Student: How does a small protein grip a patch of exposed leucines and isoleucines when charged side chains crowd its rim? That is the problem posed by a polymerase beta nucleotidyltransferase domain-containing protein from an unclassified Comamonas.

The target sequence is: MWGYARFTELGLLIQVAAQVKTDMTLINIQQLKEIGPEIRAMALTHGCINPRIFGSVASGSNMASSDIDIVIDALPGTSLLAIIRLEAALQERFQLPFQVLTAKSLPIAWRNKALATAVSI

The starting 68-residue minibinder is: SGAQEALIRELFSMIEASPLVKIPANGFLSRKQWELRDVMRETVKAEPDGASLEVGERILAKLRRVQQ

Co-folded model of the target and the binder:
């Protein structure tokens, strides 16, 4: 196999780009509500409650490059590492570009508007 | 091995004890905590379990560097 390692690397890059493009155009809020119970259970095992979807996915304006923003409330004692592990676990479990944020990490001036448009799951 | 599991557990116990890993009551992360968050995201994303010896060593190294 001439240049096998080089061809494998190029094939991987093409495969990743195609997968990202396909996955980002298929998700909507109704599909996220269907997996909501599992998301809530996973969040609780990481000390997080009350998951809500916001941003472009919540408004239905998401594009192929959009992340899926989840806002949660962290229970007392929940560490930053626990939130990062929840984010990675959701990404691994569902193969979707989840980002997990705490409600309190949002700027105060922006927080109320963002949370008013958030969709509970 | 059991010795390796014990080492991993102790390593993450040290990480979780750091004040930089605690979420402040007001929710506002310091610049050092944002930098640590970025490193933790990249490190945990590379390991599906997120609890390997390599992940723990990388996070602890960043913690020590940020605390300097």
């Amino acid at each position: 196999m001439w240049g096998y390692a080089r061809f494998t690397e190029l094939g991987l890059l093409i495969q990743v780009a195609a997968q990202v493009k396909t996955d980002m155009t298929l998700i909507n809020i109704q599909q996220l509500k269907e997996i909501g119970p599992e998301i809530r259970a996973m969040a609780l095992t990481h000390g997080c409650i009350n998951p809500r979807i916001f941003g472009s996915v919540a408004s239905g304006s998401n594009m192929a490059s959009s992340d899926i923003d989840i806002v949660i409330d962290a229970l007392p004692g929940t560490s930053l590492l626990a939130i990062i592990r929840l984010e990675a676990a959701l990404q691994e479990r569902f193969q979707l570009p989840f980002q997990v944020l705490t409600a309190k990490s949002l700027p105060i001036a922006w927080r109320n508007k963002a949370l008013a448009t958030a969709v509970s799951i | 091995s059991g010795a390796q599991e014990a080492l991993i557990r102790e390593l993450f116990s040290m990480i979780e004890a750091s004040p930089l890993v605690k979420i402040p009551a007001n929710g506002f992360l310091s610049r050092k905590q944002w930098e640590l968050r970025d490193v933790m995201r990249e490190t945990v994303k590379a390991e599906p379990d997120g609890a390997s010896l390599e992940v723990g060593e990388r996070i602890l190294a960043k913690l020590r560097r940020v605390q300097q």

Tutor: The structures and binding changes we discuss are all computed, not measured. The target presents L80, L81 and I84 on a helix, with R85, E87 and K104 nearby. Initially, binder F12 lies against L81 and R85, M40 covers all three hydrophobic residues, R41 pairs with E87, and V21 makes a backbone hydrogen bond with L80.

Student: Take N26D/P48R. The binder's loop residue N26 grazes target K104, and P48 in helix 2 grazes E92. How would binding shift?

Tutor: It would probably strengthen greatly, making this mutant the baseline. D26 and R48 make only light contact, but binder E47 gains a salt bridge with R85, while E16 loses its hydrogen bond to S79 and I23 and V44 lose some packing. Both swaps put a charge near its opposite, and removing proline may steady the helix, though neither can be credited alone.

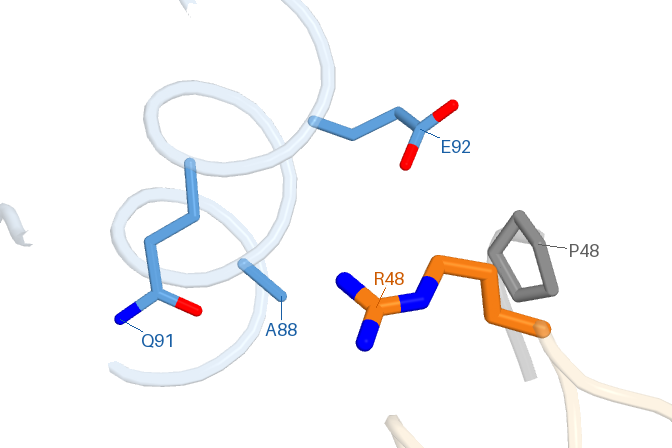
P48R beside target A88, Q91 and E92, with the old side chain gray, the new orange and target residues blue. The close-ups each come from a single predicted structure, whose polar contacts are dashed; the text follows the consensus of the predictions, so the two can differ.

Student: In helix 1, F12 rests on target L81 and R85. In helix 2, R37 rests on I84 and V44 skims the same area. Is F12I/R37I/V44I an improvement or a regression?

Tutor: A predicted improvement, and the new baseline. I37 keeps contact with I84, and I44 settles against I84 and R85, although I12 only brushes R85 and R41 leaves I84. Extra hydrophobic bulk along helix 2 plausibly outweighs those losses.

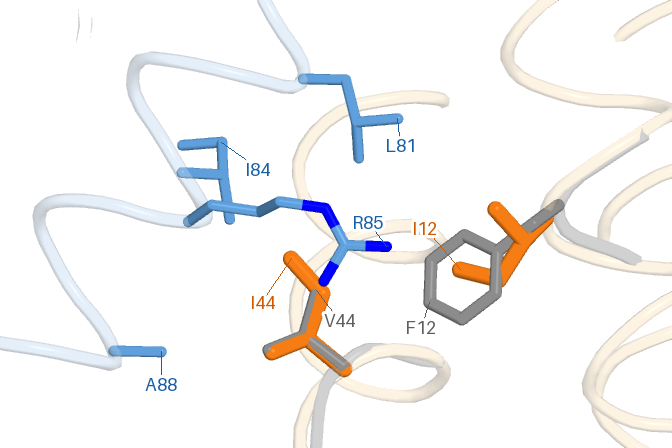
V44I and F12I with target L81, I84, R85 and A88.

Student: Now I12 brushes R85, and its helix neighbour E16 lies against L81. Is I12F/E16K favourable or unfavourable?

Tutor: Neither; it looks neutral in the prediction, so the baseline stays. The ring regains L81 and R85, and K16 lies against L81 as glutamate did. The contacts don't explain why the fuller packing brings no gain.

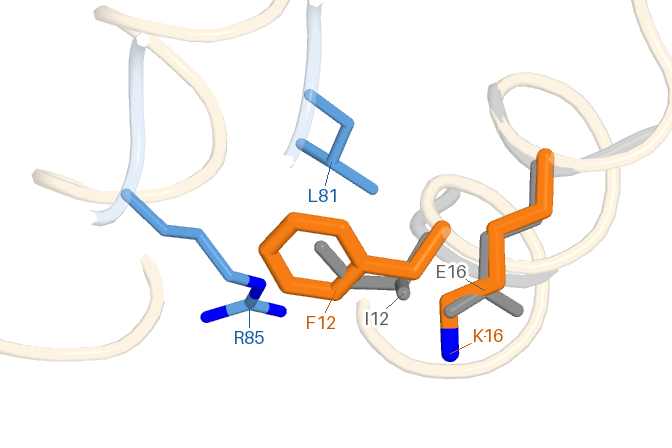
I12F and E16K with target L81 and R85.

Student: In the binder's loop, D26 and G27 graze K104, G27 also grazes S105, and F28 leans on I108. What is the effect of D26I/G27E/F28Y?

Tutor: Negative, and strongly so in the model; we keep the baseline. All three new side chains touch only lightly, though L29 gains a backbone hydrogen bond with K104. Weaker packing on I108 may matter, as may losing glycine's backbone freedom.

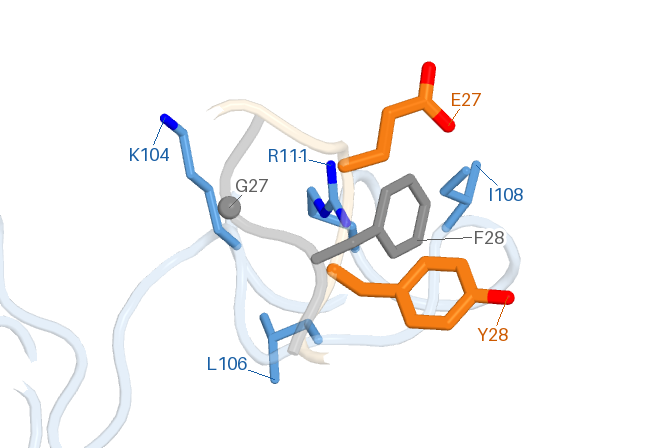
F28Y and G27E with target K104, L106, I108 and R111.

Student: Besides those D26 and F28 contacts, loop residue L29 sits against target L80 and S105, and R41 pairs with E87. How would binding respond to D26N/F28L/L29I/R41M?

Tutor: It would likely weaken sharply, so these are dropped. M41 reaches I84 but cannot form the salt bridge, L28 loses steady contact, and I29 merely skims L80. Binder W34 and I37 lose packing too, so the damage may be shared.

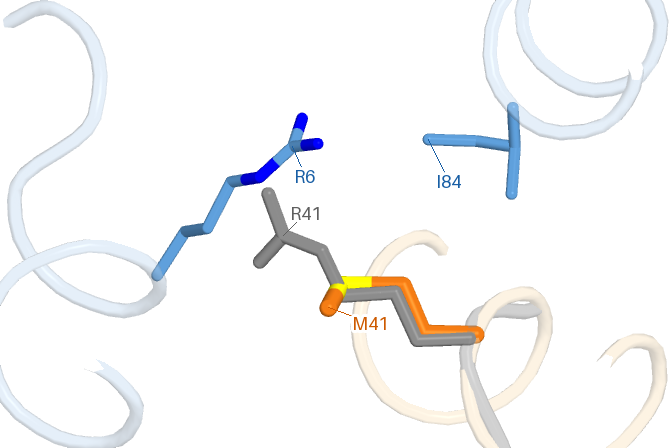
R41M near target R6 and I84, with the old binder laid onto the new pose.

Student: Loop residue I23 lies on S79 and L80, G27 skims K104 and S105, W34 in helix 2 meets S105, and R41 pairs with E87. Does I23F/G27Q/W34S/R41W improve on the baseline or regress?

Tutor: A large predicted regression, also dropped. The complex has no reliable arrangement, so new contacts can't be read. Losing both a big aromatic side chain and a charge pair could contribute.

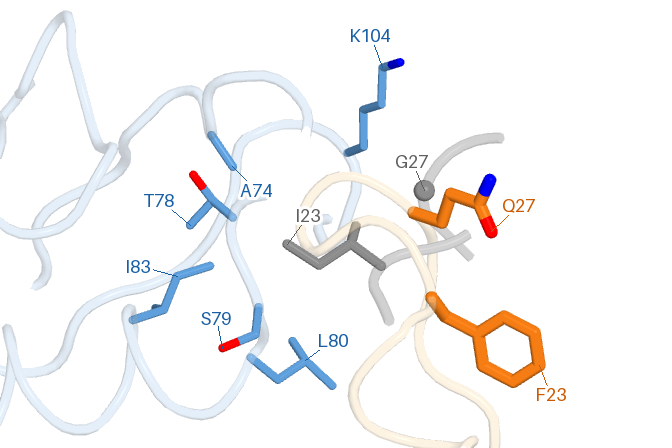
I23F and G27Q laid onto the baseline's pose, near target T78, S79, L80 and K104.

Student: Loop residue L20 grazes L80, I44 rests on I84 and R85, and E47 pairs with R85. Is L20P/I44E/E47N favourable?

Tutor: It is predicted to be very unfavourable and is discarded. Again the binder's placement is uncertain. Glutamate would put charge against hydrophobic I84, asparagine cannot make a salt bridge, and proline might distort the loop.

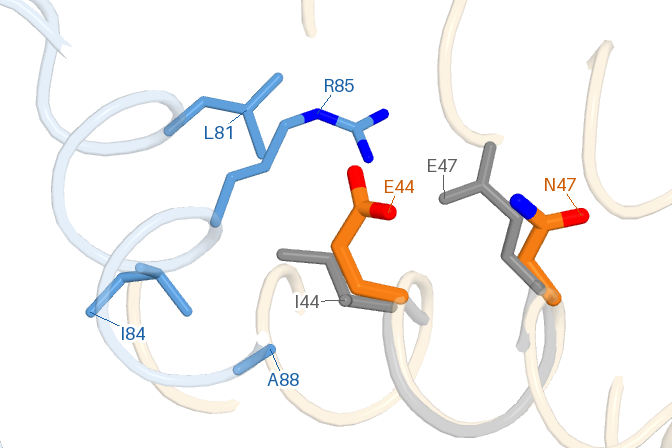
I44E and E47N laid onto the baseline's pose, near target L81, I84, R85 and A88.

Student: With D26 grazing K104 and I44 against I84 and R85, what is the effect of D26W/I44A?

Tutor: Negative, by prediction, so the baseline holds. W26 still only grazes K104, and A44 just brushes A88. I37 leaves I84 and E47 loses R85, though E16 picks up that salt bridge and R41 reaches I84. Alanine probably leaves too much space unfilled.

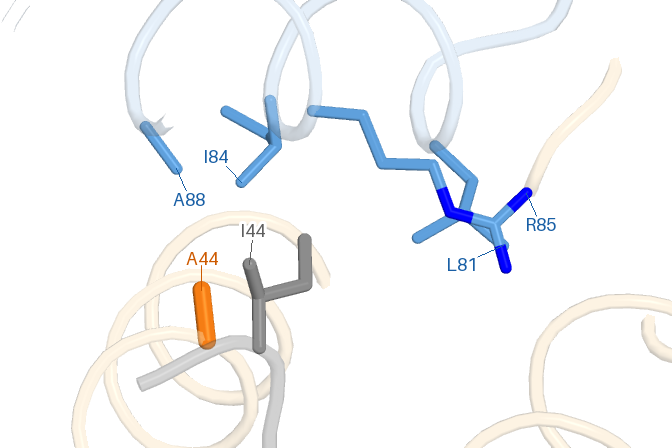
I44A with target L81, I84, R85 and A88.

Student: Binder I12 and D26 lightly touch R85 and K104 respectively, L29 meets L80 and S105, and E47 pairs with R85. How would I12V/D26R/L29N/E47D shift binding?

Tutor: It would likely weaken a lot, and we leave it behind. R26, N29 and D47 have no stable contacts, and Q33 leaves L80. Arginine may repel K104, asparagine is a poor partner for leucine, and aspartate may be too short to reach R85.

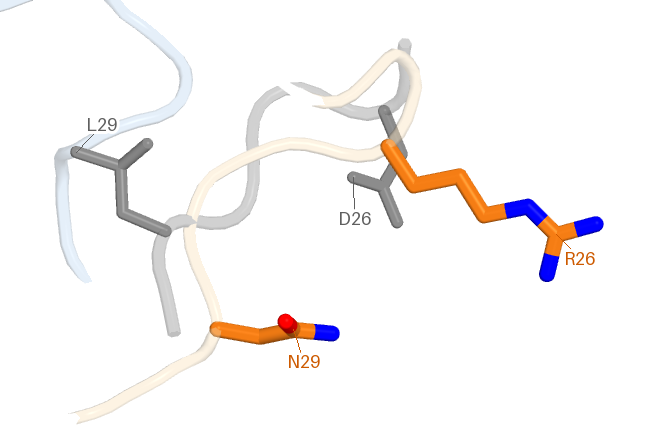
L29N and D26R, with the old binder laid onto the new pose.

Student: Binder I23 and L29 both meet L80, along with S79 and S105 respectively. Is I23F/L29R a step forward or back?

Tutor: A long step back in the model, so it isn't kept. F23 loses contact and R29 retains only S105. Binder I15 leaves L81, and V21 loses its backbone hydrogen bond with L80. The loop seems unable to seat this larger pair.

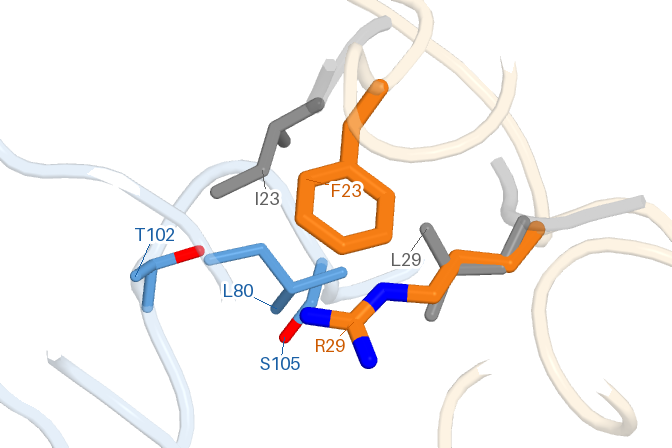
L29R and I23F near target L80, T102 and S105, with the old binder laid onto the new pose.

Student: I12 brushes R85 and E16 lies on L81. In helix 2, Q33 meets L80, and M40 spans L80, L81 and I84. Is I12F/E16K/Q33N/M40I favourable or unfavourable?

Tutor: Favourable, as predicted, and it becomes the baseline. F12 regains L81 and R85, the other three keep their partners, and V21 and I37 gain packing on L80, V21 also on L81. Since I12F/E16K alone looks neutral, the gain probably needs Q33N, M40I or both. Shorter side chains may let the surfaces nest closer.

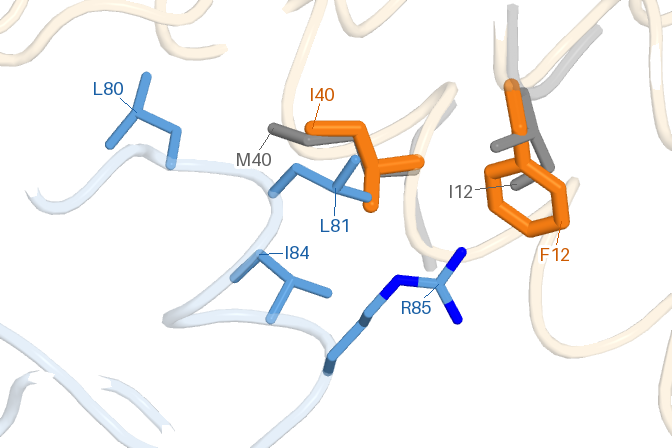
M40I and I12F with target L80, L81, I84 and R85.

Student: Loop residues A25 and G27 both skim K104, and G27 also S105. What does A25Q/G27Q do?

Tutor: Negative, with a large predicted loss; the baseline stands. Q25 makes a backbone hydrogen bond to K104 and Q27 still skims it, so contacts don't explain this. The loop may need its glycine.

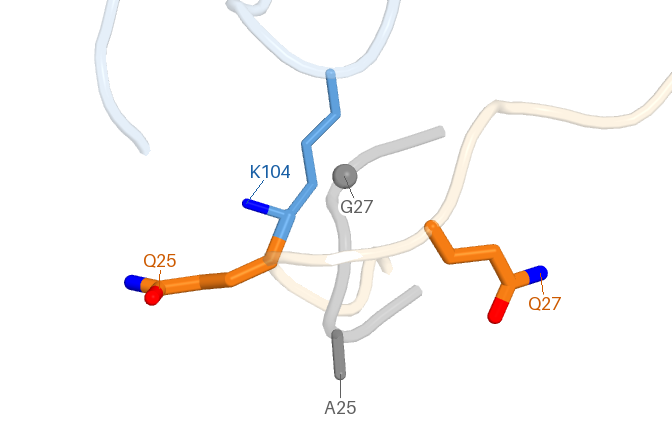
A25Q and G27Q near target K104, with the old binder laid onto the new pose.

Student: G27 and F28 now both graze K104, N33 meets L80, and I44 covers I84, R85 and A88. How would binding change with G27A/F28V/N33D/I44T?

Tutor: It would probably fall steeply, so nothing carries forward. No dependable binding arrangement emerges. Besides removing glycine, this places charge beside L80 and a hydroxyl beside I84, either of which could be costly to bury.

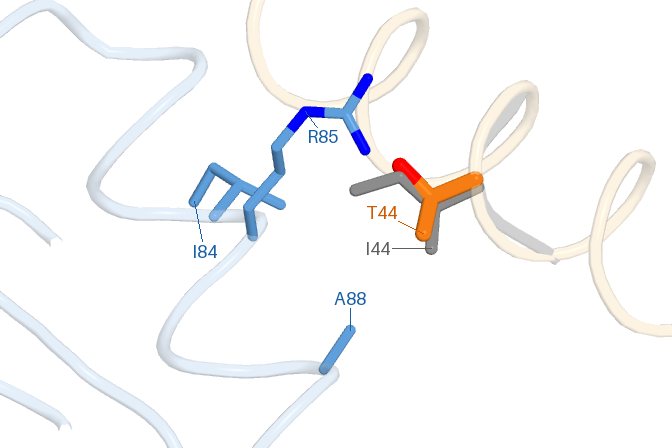
I44T laid onto the baseline's pose, near target I84, R85 and A88.

Student: I23 rests on target L80, and R41 pairs with E87. Is I23M/R41K an improvement or a regression?

Tutor: A large modelled regression, and it is set aside. M23 keeps L80, while K41 keeps the salt bridge and adds I84. A25 gains a hydrogen bond to K104 and L29 loses S105. That hardly explains the drop, though side-chain shape may matter beyond chemical class.

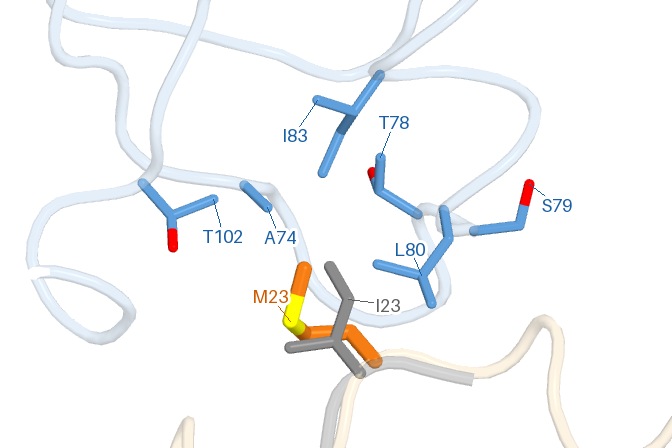
I23M with target T78, S79, L80 and I83.

Student: F12 lies against L81 and R85, and L29 against L80 and S105. Is F12Y/L29V favourable or not?

Tutor: Strongly unfavourable in the prediction; the baseline remains. Y12 keeps only L81, and V29 has no lasting contact. Valine is probably too short, although tyrosine's hydroxyl may share the blame.

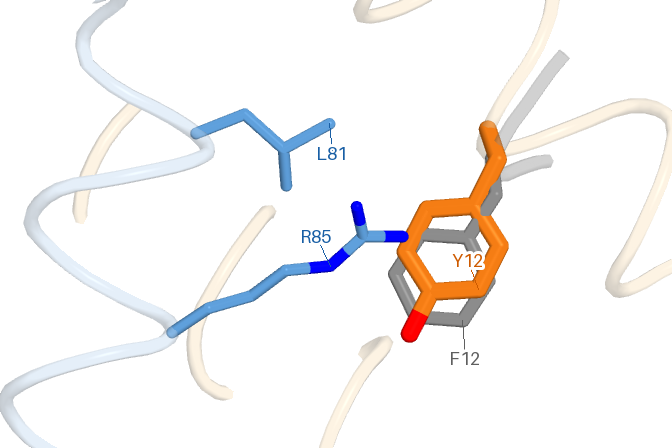
F12Y with target L81 and R85.

Student: Neither I8 in helix 1 nor Q67 in helix 3 steadily touches the target. What is the effect of I8L/Q67L?

Tutor: Neutral, as computed, and we keep the baseline. Both leucines also stay off the target, which presumably explains it.

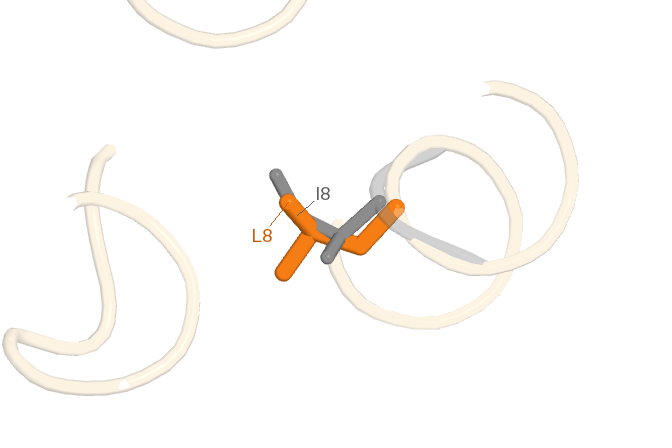
I8L, with no target residue close enough to draw.

Student: I15 in helix 1 meets L81, F28 grazes K104, and L29 and N33 meet L80, L29 also S105. How would I15V/F28Y/L29F/N33I shift binding?

Tutor: It would likely weaken greatly and isn't adopted. F29 keeps both partners and Y28 touches lightly, but V15 loses L81, I33 only skims L80, and I40 leaves L80. The larger ring may push neighbours away.

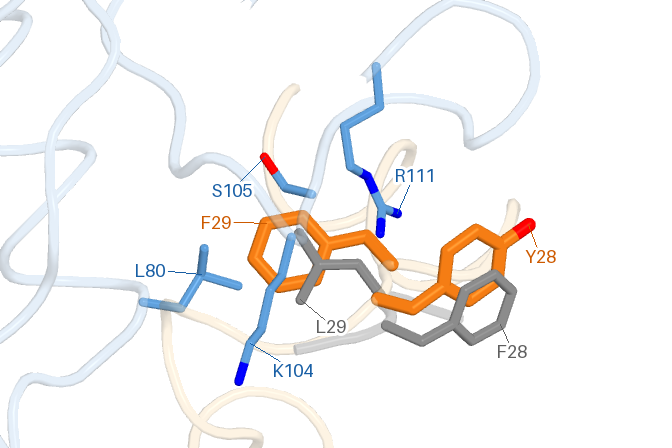
L29F and F28Y with target L80, K104, S105 and R111.

Student: Which design is best overall?

Tutor: The baseline from I12F/E16K/Q33N/M40I, predicted to bind far better than the start, with a confidently modelled interface. It carries E16K/N26D/Q33N/R37I/M40I/V44I/P48R, and F12 is restored.

Its sequence is: SGAQEALIRELFSMIKASPLVKIPADGFLSRKNWELIDVIRETIKAERDGASLEVGERILAKLRRVQQ

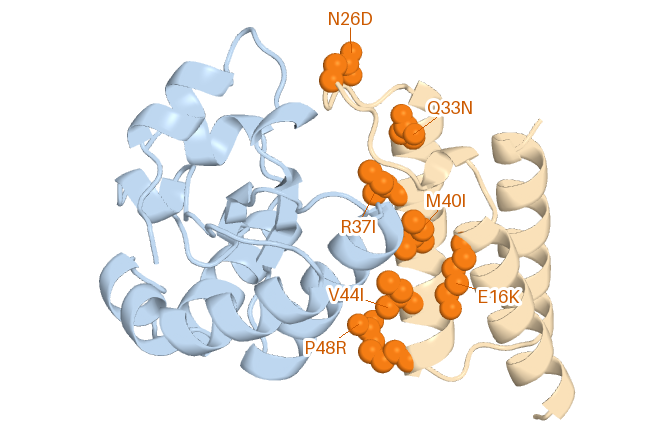
The final complex, with the target pale blue, the binder pale orange and side chains that differ from the start as orange spheres.

Student: So what does this target want from a binder?

Tutor: The predictions favour close-fitting hydrophobic cover for target L80, L81 and I84. The binder supplies it through isoleucines at 37, 40 and 44, F12 and I15 in helix 1, and V21, I23 and L29 in the loop, with compact N33 beside L80. They also favour keeping V21's backbone hydrogen bond with L80 and an arginine at 41 facing E87.

They argue against small or polar residues at 44, and against replacing I23, G27, L29 or R41, even conservatively. Those swaps always come with others, so each warning is an inference, but together they suggest that fit matters more than adding hydrophobic bulk.